The target is phosphoribosylglycinamide formyltransferase.

Target sequence: MLNYLGILASGSGSNMEAIANAISNKEINAQIRVVIYNNPDAKVKERAERLGIPAVLINHRDYKSREDLDRAIIQTLNEYQVNLVIMAGWMRVVTQVLIDAFSDRILNIHPSLLPSFRGTHAIDQALNYGVKIAGCTVHIVSLEVDSGKILEQAAVPVLTSDTVESLQQRIQVQEHIIYPKAIANFLAPVSNT

Starting nanobody, numbered sequentially: EVQLVESGGGLVQPGGSLRLSCAASGFTLSDIYTIHWVRRAPGKGEELVARIAADSGATYYADSVKGRFTISADISKNTAYLQMNSLRVEDTAVYYCARTDGTDYDSNDLNFIDHWGQGTLVTVSS

A model of the two together, with the target as the first chain:
Amino acid sequence: MLNYLGILASGSGSNMEAIANAISNKEINAQIRVVIYNNPDAKVKERAERLGIPAVLINHRDYKSREDLDRAIIQTLNEYQVNLVIMAGWMRVVTQVLIDAFSDRILNIHPSLLPSFRGTHAIDQALNYGVKIAGCTVHIVSLEVDSGKILEQAAVPVLTSDTVESLQQRIQVQEHIIYPKAIANFLAPVSNT
Amino acid sequence: EVQLVESGGGLVQPGGSLRLSCAASGFTLSDIYTIHWVRRAPGKGEELVARIAADSGATYYADSVKGRFTISADISKNTAYLQMNSLRVEDTAVYYCARTDGTDYDSNDLNFIDHWGQGTLVTVSS
Repeated sequence: MLNYLGILASGSGSNMEAIANAISNKEINAQIRVVIYNNPDAKVKERAERLGIPAVLINHRDYKSREDLDRAIIQTLNEYQVNLVIMAGWMRVVTQVLIDAFSDRILNIHPSLLPSFRGTHAIDQALNYGVKIAGCTVHIVSLEVDSGKILEQAAVPVLTSDTVESLQQRIQVQEHIIYPKAIANFLAPVSNT
Repeated sequence: EVQLVESGGGLVQPGGSLRLSCAASGFTLSDIYTIHWVRRAPGKGEELVARIAADSGATYYADSVKGRFTISADISKNTAYLQMNSLRVEDTAVYYCARTDGTDYDSNDLNFIDHWGQGTLVTVSS
């Protein structure tokens, strides 16, 4: 079975690049078929072009509902024969429509040590509470937000002088390590004895 | 139709207080939306002042306003508020209510705003 990845990204695309590098280094047996981005000015477009990955703009502002956006995403993913969806800085809430189309085959990375700090703005949540240890989690996407099976986690220290930006950058270093690892393990044959 | 209507601006002396309101319609604040207060001072660009995500309880404040401003939301009125205390002349600006849809952990990037209010003027002058 060929492993065809479709990536959803809203911003810089640094996780996409980490995954592409892992594929190039033979750490992941897969091919990135397409990156879908929703913001016309997102840096992920330039990053995808440099990496030779097809990039498709699906601007959420052109759709009346989250379900209509997800239907357009599914159409594009199917055109590229995607069989595993990678949410890598995707800043749109996915609907049951997308989840049903790729049941148990949508991965996400969340910038907290789940189950802590579910929901939006997890880094703000961590800083507001004053935790000393934050992190990131790769999980399978389910209908309940941030509740699917956990595949990988990494802890990240919170420093006294951290801003949202500095903590996010420190978390992203670990994201670039654990997301390719989680994908590689997810795609590994299950027949290990 | 999504609408954000700001109110509560006006003229105030330094050290005074104002409470800005942002009445939302066409969506509910208890959903995954984030409400931002953004200001534009004369001759300056846009500055994120504060944000609130009602689904998680998360808040953020710019360093320039920490300890002086408080953002809140009243879900029953579908309204966000910015309580501005100990006002300074440099707080003079047009204050905009703005919305993002979805998670936004890229922090202060205003490019993710999908709707803006029309703004309310705050003037701090002796």

All structures and binding outcomes here are computed predictions, not measurements.

## Round 1: S56N+G102V

Binder Ser56 hydrogen-bonds to target Thr120's backbone and rests against Gln125; binder Gly102 grazes target Met91 and Thr120. Assuming S56N+G102V is introduced, does binding drop?

Prediction: No, it stays about level, and the start remains the parent sequence. Asn56 keeps serine's contacts, and Val102 meets target Met91 without evident benefit.

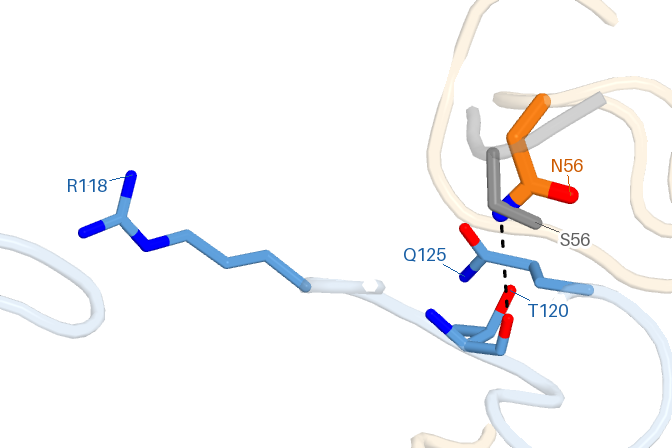
S56N near target Thr120 and Gln125, with the old side chain gray, the new orange and target residues blue. These views use one predicted model apiece and draw its polar contacts as dashes; the description keeps to bonds found in a majority of the models.

## Round 2: S56Y+Y105N+N108S

Alongside Ser56, this changes binder Tyr105, which contacts target Pro111 and Gln168, and binder Asn108, which hydrogen-bonds to target Glu165. Does S56Y+Y105N+N108S gain or lose affinity?

Prediction: It loses a great deal, and no reliable pose emerges. Crowding at 56 or losing the ring at 105 could contribute.

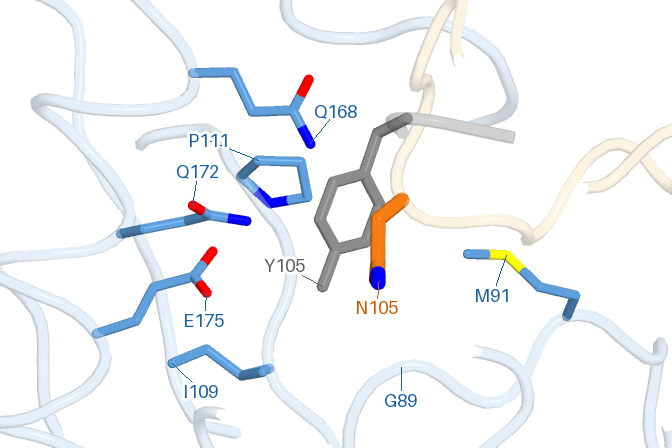
Y105N near target Met91, Pro111 and Gln168.

## Round 3: D104A+N108D

Binder Asp104 lies against target His121. If the binder carried D104A+N108D, also altering target Glu165's partner, would binding get stronger?

Prediction: No, it weakens, and the pose is uncertain. Asp108 may repel the similarly charged target Glu165.

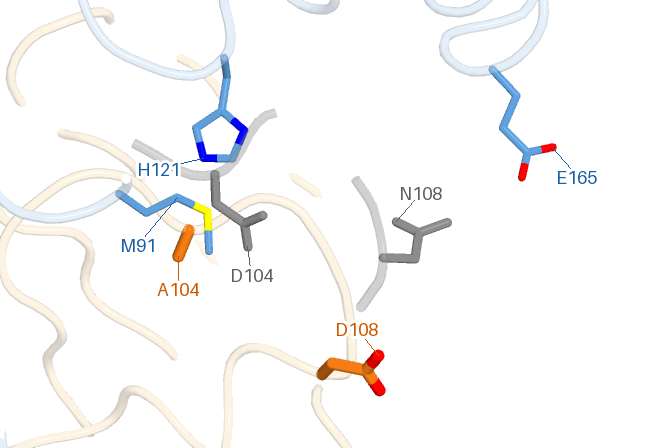
D104A+N108D near target His121 and Glu165.

## Round 4: Y33W+D101T

Binder Tyr33 hydrogen-bonds to target Arg66, while binder Asp101 forms salt bridges with target Arg66 and Arg92. Does Y33W+D101T tend to improve or spoil binding?

Prediction: It tends to spoil it. The binder's placement is unclear, but neutral threonine cannot replace those salt bridges, a plausible cause.

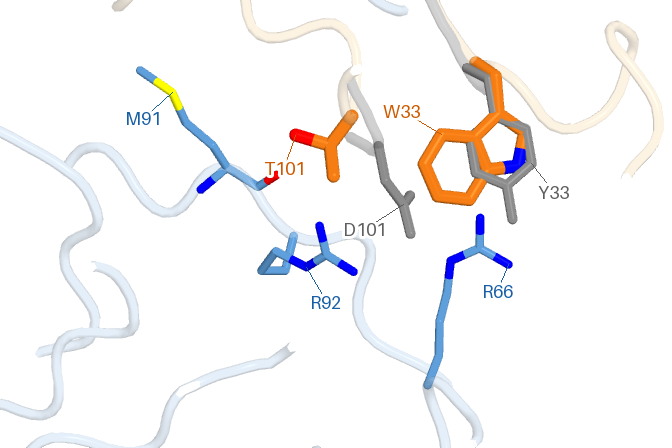
Y33W+D101T overlaid on the parent pose, near target Arg66 and Arg92.

## Round 5: D101W+I113D

D101W+I113D replaces the same arginine-pairing Asp101, plus binder Ile113, which lacks steady contact. What follows for target engagement?

Prediction: Probably weaker engagement, with no dependable pose. An acid at 113 apparently cannot compensate for the one removed.

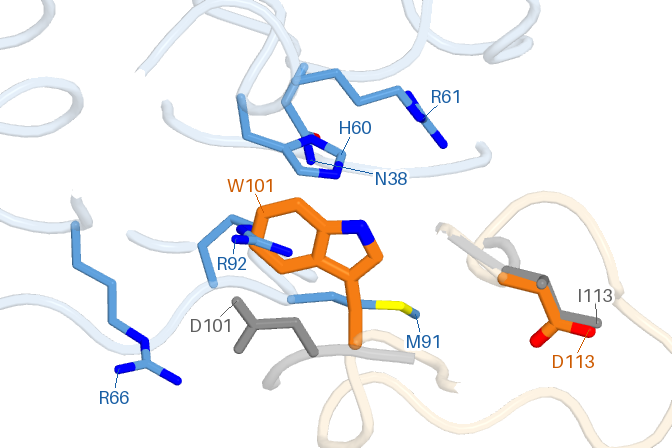
D101W+I113D overlaid on the parent pose, near target Arg61, Arg66 and Arg92.

## Round 6: A53G+D104Q+N108G

Binder Ala53 brushes target Thr120 and His121; binder Asp104 and Asn108 contact target His121 and Glu165, respectively. Assuming A53G+D104Q+N108G is introduced, does binding drop?

Prediction: No, it rises, and this becomes the parent sequence. Gln104 lightly touches target Met91, His110 and Pro111, Gly108 loses its bond, and binder Ser56 gains one to target Thr120. A longer, neutral side chain may suit 104, though no mutation is isolated.

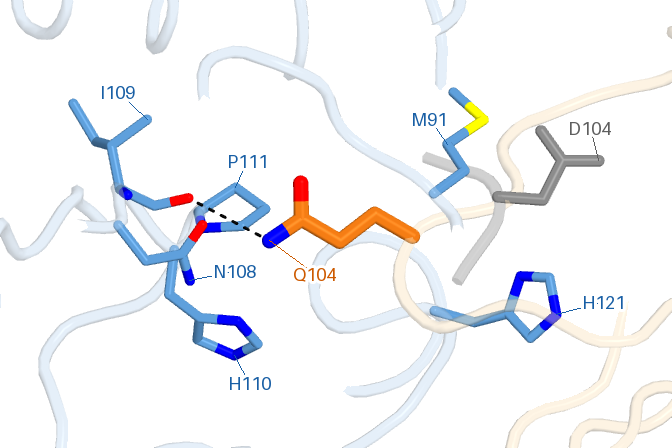
D104Q near target Met91, His110 and Pro111.

## Round 7: S30K+D106L

Binder Ser30 has no steady partner, and Asp106 only skims target Gln168. Does S30K+D106L gain or lose affinity against the parent sequence?

Prediction: It gains affinity, and both mutations carry forward. Lys30 stays unengaged, while Leu106 settles against target Gln168, suggesting that nonpolar packing helps.

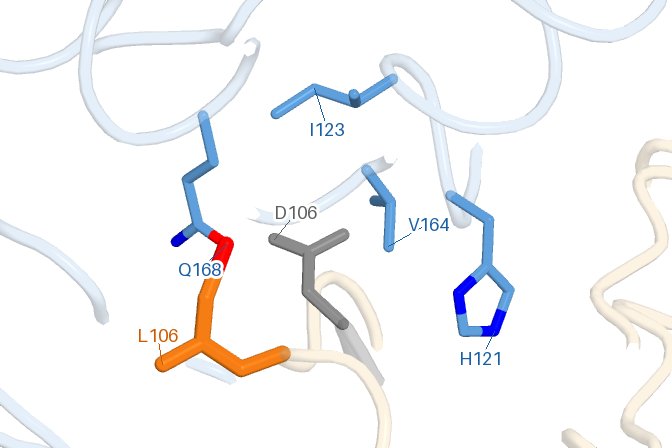
D106L near target Val164 and Gln168.

## Round 8: Y33E+D55L+L106S

Binder Tyr33 now grazes target Arg66, Asp55 hydrogen-bonds to target Thr120, and Leu106 meets target Gln168. Would Y33E+D55L+L106S make binding stronger?

Prediction: No, it weakens sharply, leaving the pose unresolved. Leucine's side chain cannot make aspartate's hydrogen bonds, and serine offers less packing surface; either could matter.

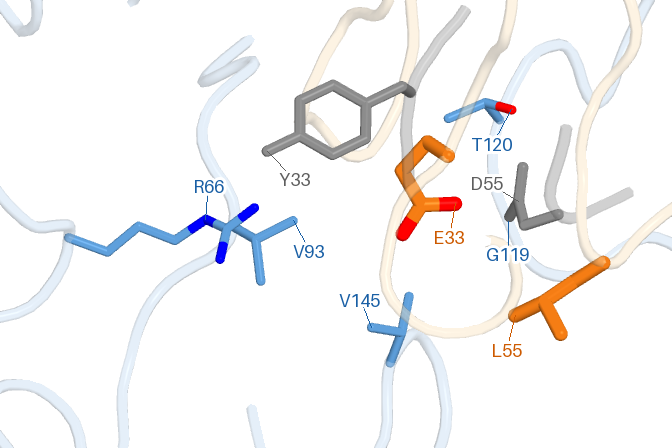
Y33E+D55L near target Arg66 and Thr120.

## Round 9: A54T+S107G

Binder Ala54 makes no lasting contact, whereas Ser107 hydrogen-bonds to target Glu165. Does A54T+S107G tend to improve or spoil binding?

Prediction: It tends to improve it, and both mutations join the parent sequence. Neither new residue holds the target, but binder Leu106 reaches target Glu165 and binder Asp31 gains a salt bridge to target Arg66. Glycine may let CDR3 settle differently.

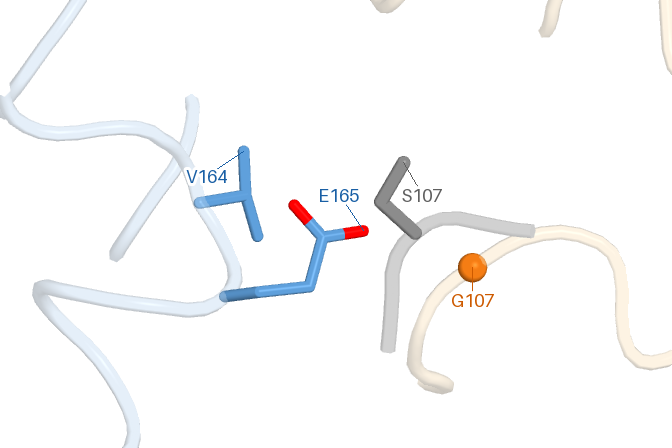
S107G near target Val164 and Glu165.

## Round 10: D31G+R51L

Binder Asp31 and Arg51 form salt bridges with target Arg66 and Asp124, respectively. What does D31G+R51L do to engagement?

Prediction: Probably much weaker engagement. Leu51 retains packing against target His121, but both bridges disappear, which likely explains the loss.

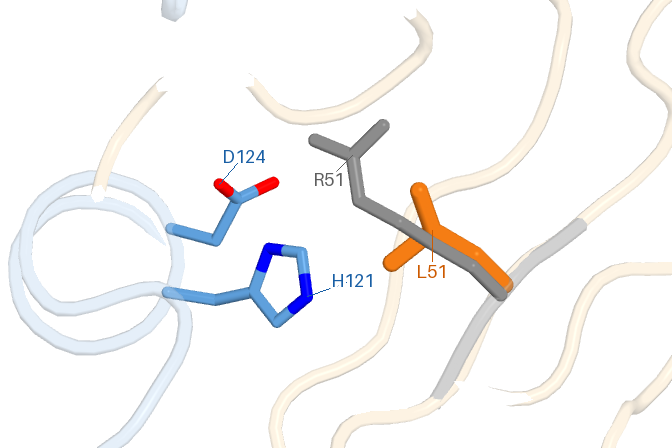
R51L near target His121 and Asp124.

## Round 11: D55K+Y105R

Binder Asp55 bonds to target Thr120, and Tyr105 now rests on target Met91. Assuming D55K+Y105R is introduced, does binding drop?

Prediction: Yes, steeply, and no convincing pose appears. Lysine cannot accept hydrogen bonds as aspartate does, and arginine may suit the nonpolar methionine poorly.

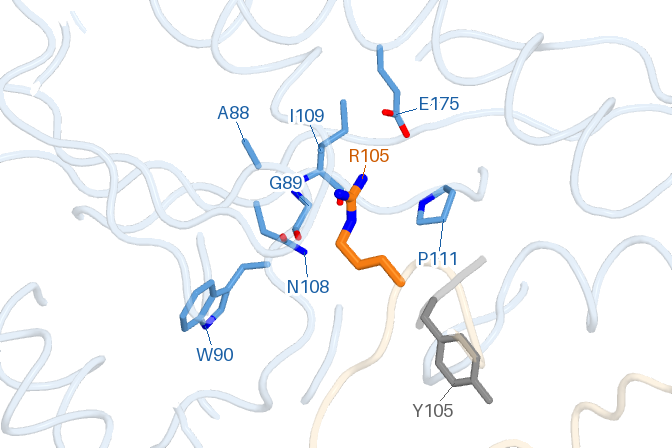
Y105R overlaid on the parent pose, near target Trp90, Pro111 and Glu175.

## Round 12: Y33A+T34S+F112L

Binder Tyr33 brushes target Arg66, Thr34 hydrogen-bonds to target His121, and Phe112 nestles against target Ser10, Asn39 and Met91. Does Y33A+T34S+F112L gain or lose affinity?

Prediction: It loses heavily, and the binder shifts. Ser34 keeps the hydrogen bond, but Leu112 scarcely reaches the target, and binder Asp101 loses its bridge to target Arg66. One or both aromatic rings may steady the pose.

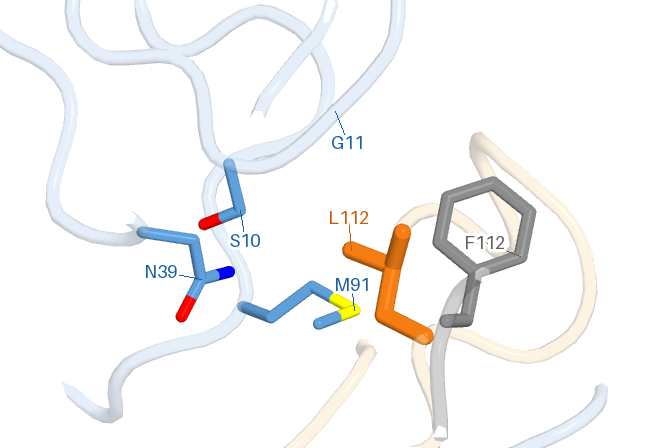
F112L near target Ser10, Asn39 and Met91, with the parent overlaid on the new pose.

## Round 13: T103V+N111G

Binder Thr103 hydrogen-bonds to target Met91's backbone, and binder Asn111's backbone bonds to target Arg61. Would T103V+N111G make binding stronger?

Prediction: No, it stays about the same, so neither mutation is kept. Gly111 only grazes target Arg61. Val103 meets target Val93 and preserves the backbone-to-backbone bond, suggesting that threonine's hydroxyl is dispensable.

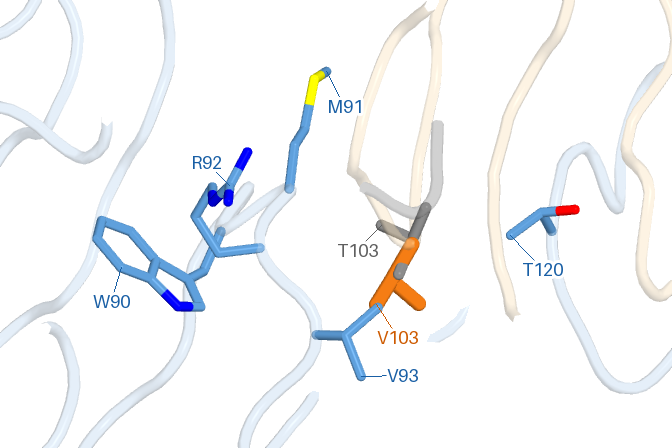
T103V near target Met91 and Val93.

## Round 14: T103D+L106D

Binder Thr103 also touches target Thr120, while Leu106 lies across target Val164, Glu165 and Gln168. Does T103D+L106D improve or spoil binding?

Prediction: It seems to do neither, and the parent sequence stands. Asp106 loses the packing, perhaps offset by Asp103's new hydrogen bond to target His121's backbone.

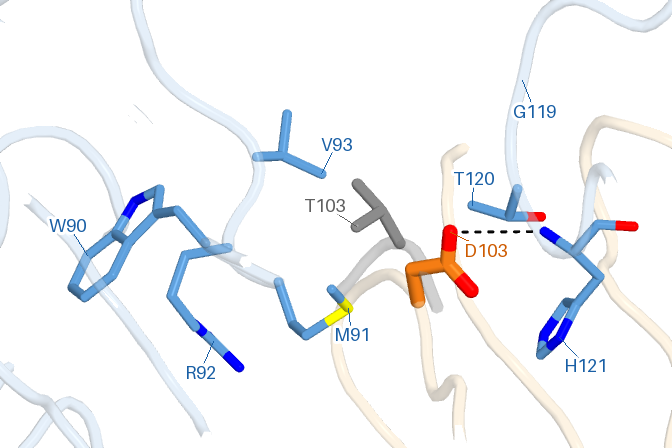
T103D near target Met91, Thr120 and His121.

## Round 15: Y33I+S56N+G102E

Binder Tyr33 skims target Arg66, Ser56 bonds to target Thr120, and Gly102 brushes the target's Met91 loop. How does Y33I+S56N+G102E affect engagement?

Prediction: Probably weaker engagement. Glu102 bonds to target Asn39, but binder Asp31, Ile32 and Ile33 all lack contact with target Arg66, a likely cost. Asn56 keeps serine's hydrogen bonds.

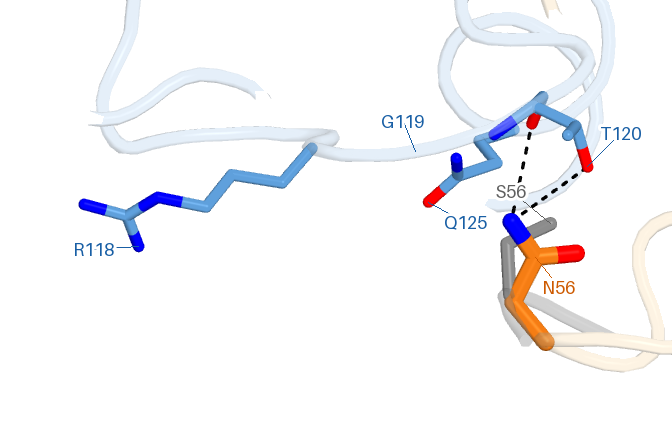
S56N near target Thr120 and Gln125.

## Round 16: S56N+N111G

Binder Ser56 and Asn111 hydrogen-bond to target Thr120 and Arg61, respectively. Assuming S56N+N111G is introduced, does binding drop?

Prediction: No, it stays roughly level, and the parent sequence is unchanged. Both positions retain a bond to their partners. This points to Y33I or G102E as the previous round's problem.

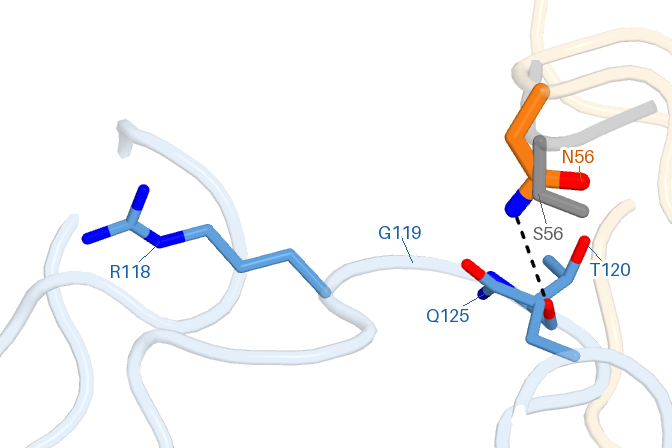
S56N near target Gly119, Thr120 and Gln125.

## Round 17: T100S+T103S

Binder Thr100 lacks a steady partner, while Thr103 bonds to target Met91's backbone. Does T100S+T103S gain or lose affinity?

Prediction: It gains affinity and becomes the parent sequence. Ser100 remains unengaged, Ser103 trades its bonds for packing against target Met91, binder Asp101 gains contacts with target Val93, and binder Tyr33 leans on target Arg66. Smaller side chains may let CDR3 fit more closely.

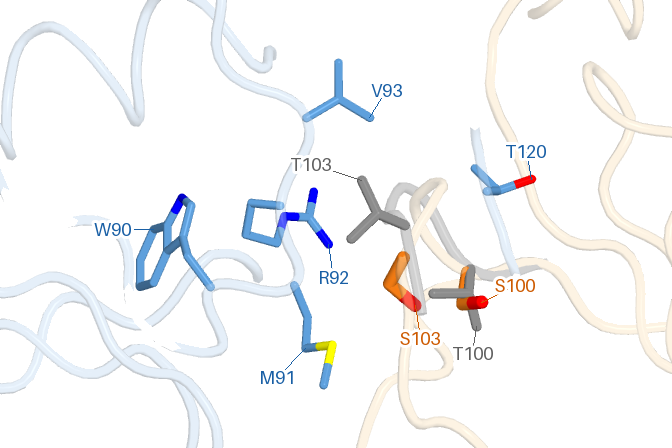
T100S+T103S near target Met91, Arg92 and Val93.

## Round 18: S56A+D101M

Binder Ser56 bonds to target Thr120, and Asp101 bridges target Arg66 and Arg92. If the binder carried S56A+D101M, would binding get stronger?

Prediction: No, it weakens greatly. Ala56 makes only glancing contact, and Met101 merely rests against target Arg92. Packing apparently cannot replace the lost polar bonds.

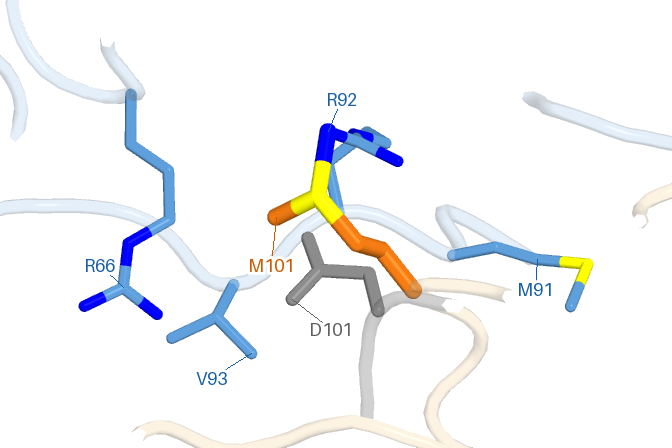
D101M near target Arg66 and Arg92.

## What the target wants

The best design comes from round 17 and is predicted to bind far better than the start. It carries S30K+A53G+A54T+T100S+T103S+D104Q+D106L+S107G+N108G.

Final sequence: EVQLVESGGGLVQPGGSLRLSCAASGFTLKDIYTIHWVRRAPGKGEELVARIGTDSGATYYADSVKGRFTISADISKNTAYLQMNSLRVEDTAVYYCARSDGSQYLGGDLNFIDHWGQGTLVTVSS

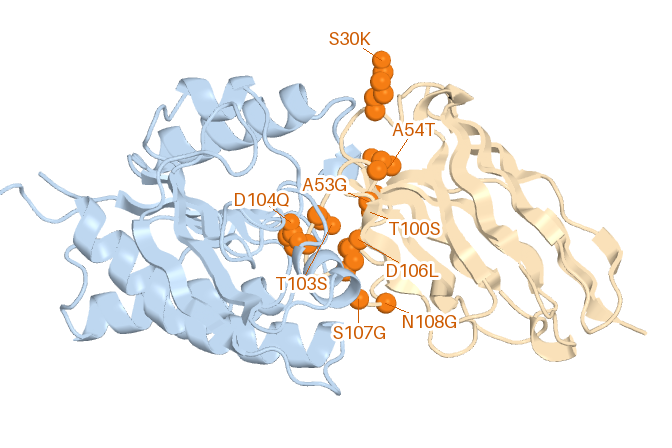
The final complex, with the target pale blue, the binder pale orange and changed side chains as orange spheres.

The predictions favor complementary charges: binder Asp31 and Asp101 facing target Arg66, binder Asp101 and Asp114 facing target Arg92, and binder Arg51 facing target Asp124. They also favor hydrogen-bonding side chains at binder positions 34, 55, 56 and 104 along target Gly119 to Ala122, whose backbone Gln104 engages in the final model.

Aromatic rings at binder positions 33 and 112 appear worth keeping, as do serines at 100 and 103 and glycines at 107 and 108. Leu106 accompanies a gain but is not among the final contacts. Because mutations come in groups, these individual preferences are inferences. The predictions most consistently disfavor removing the salt bridges or replacing Asp55 with a nonpolar or positive residue.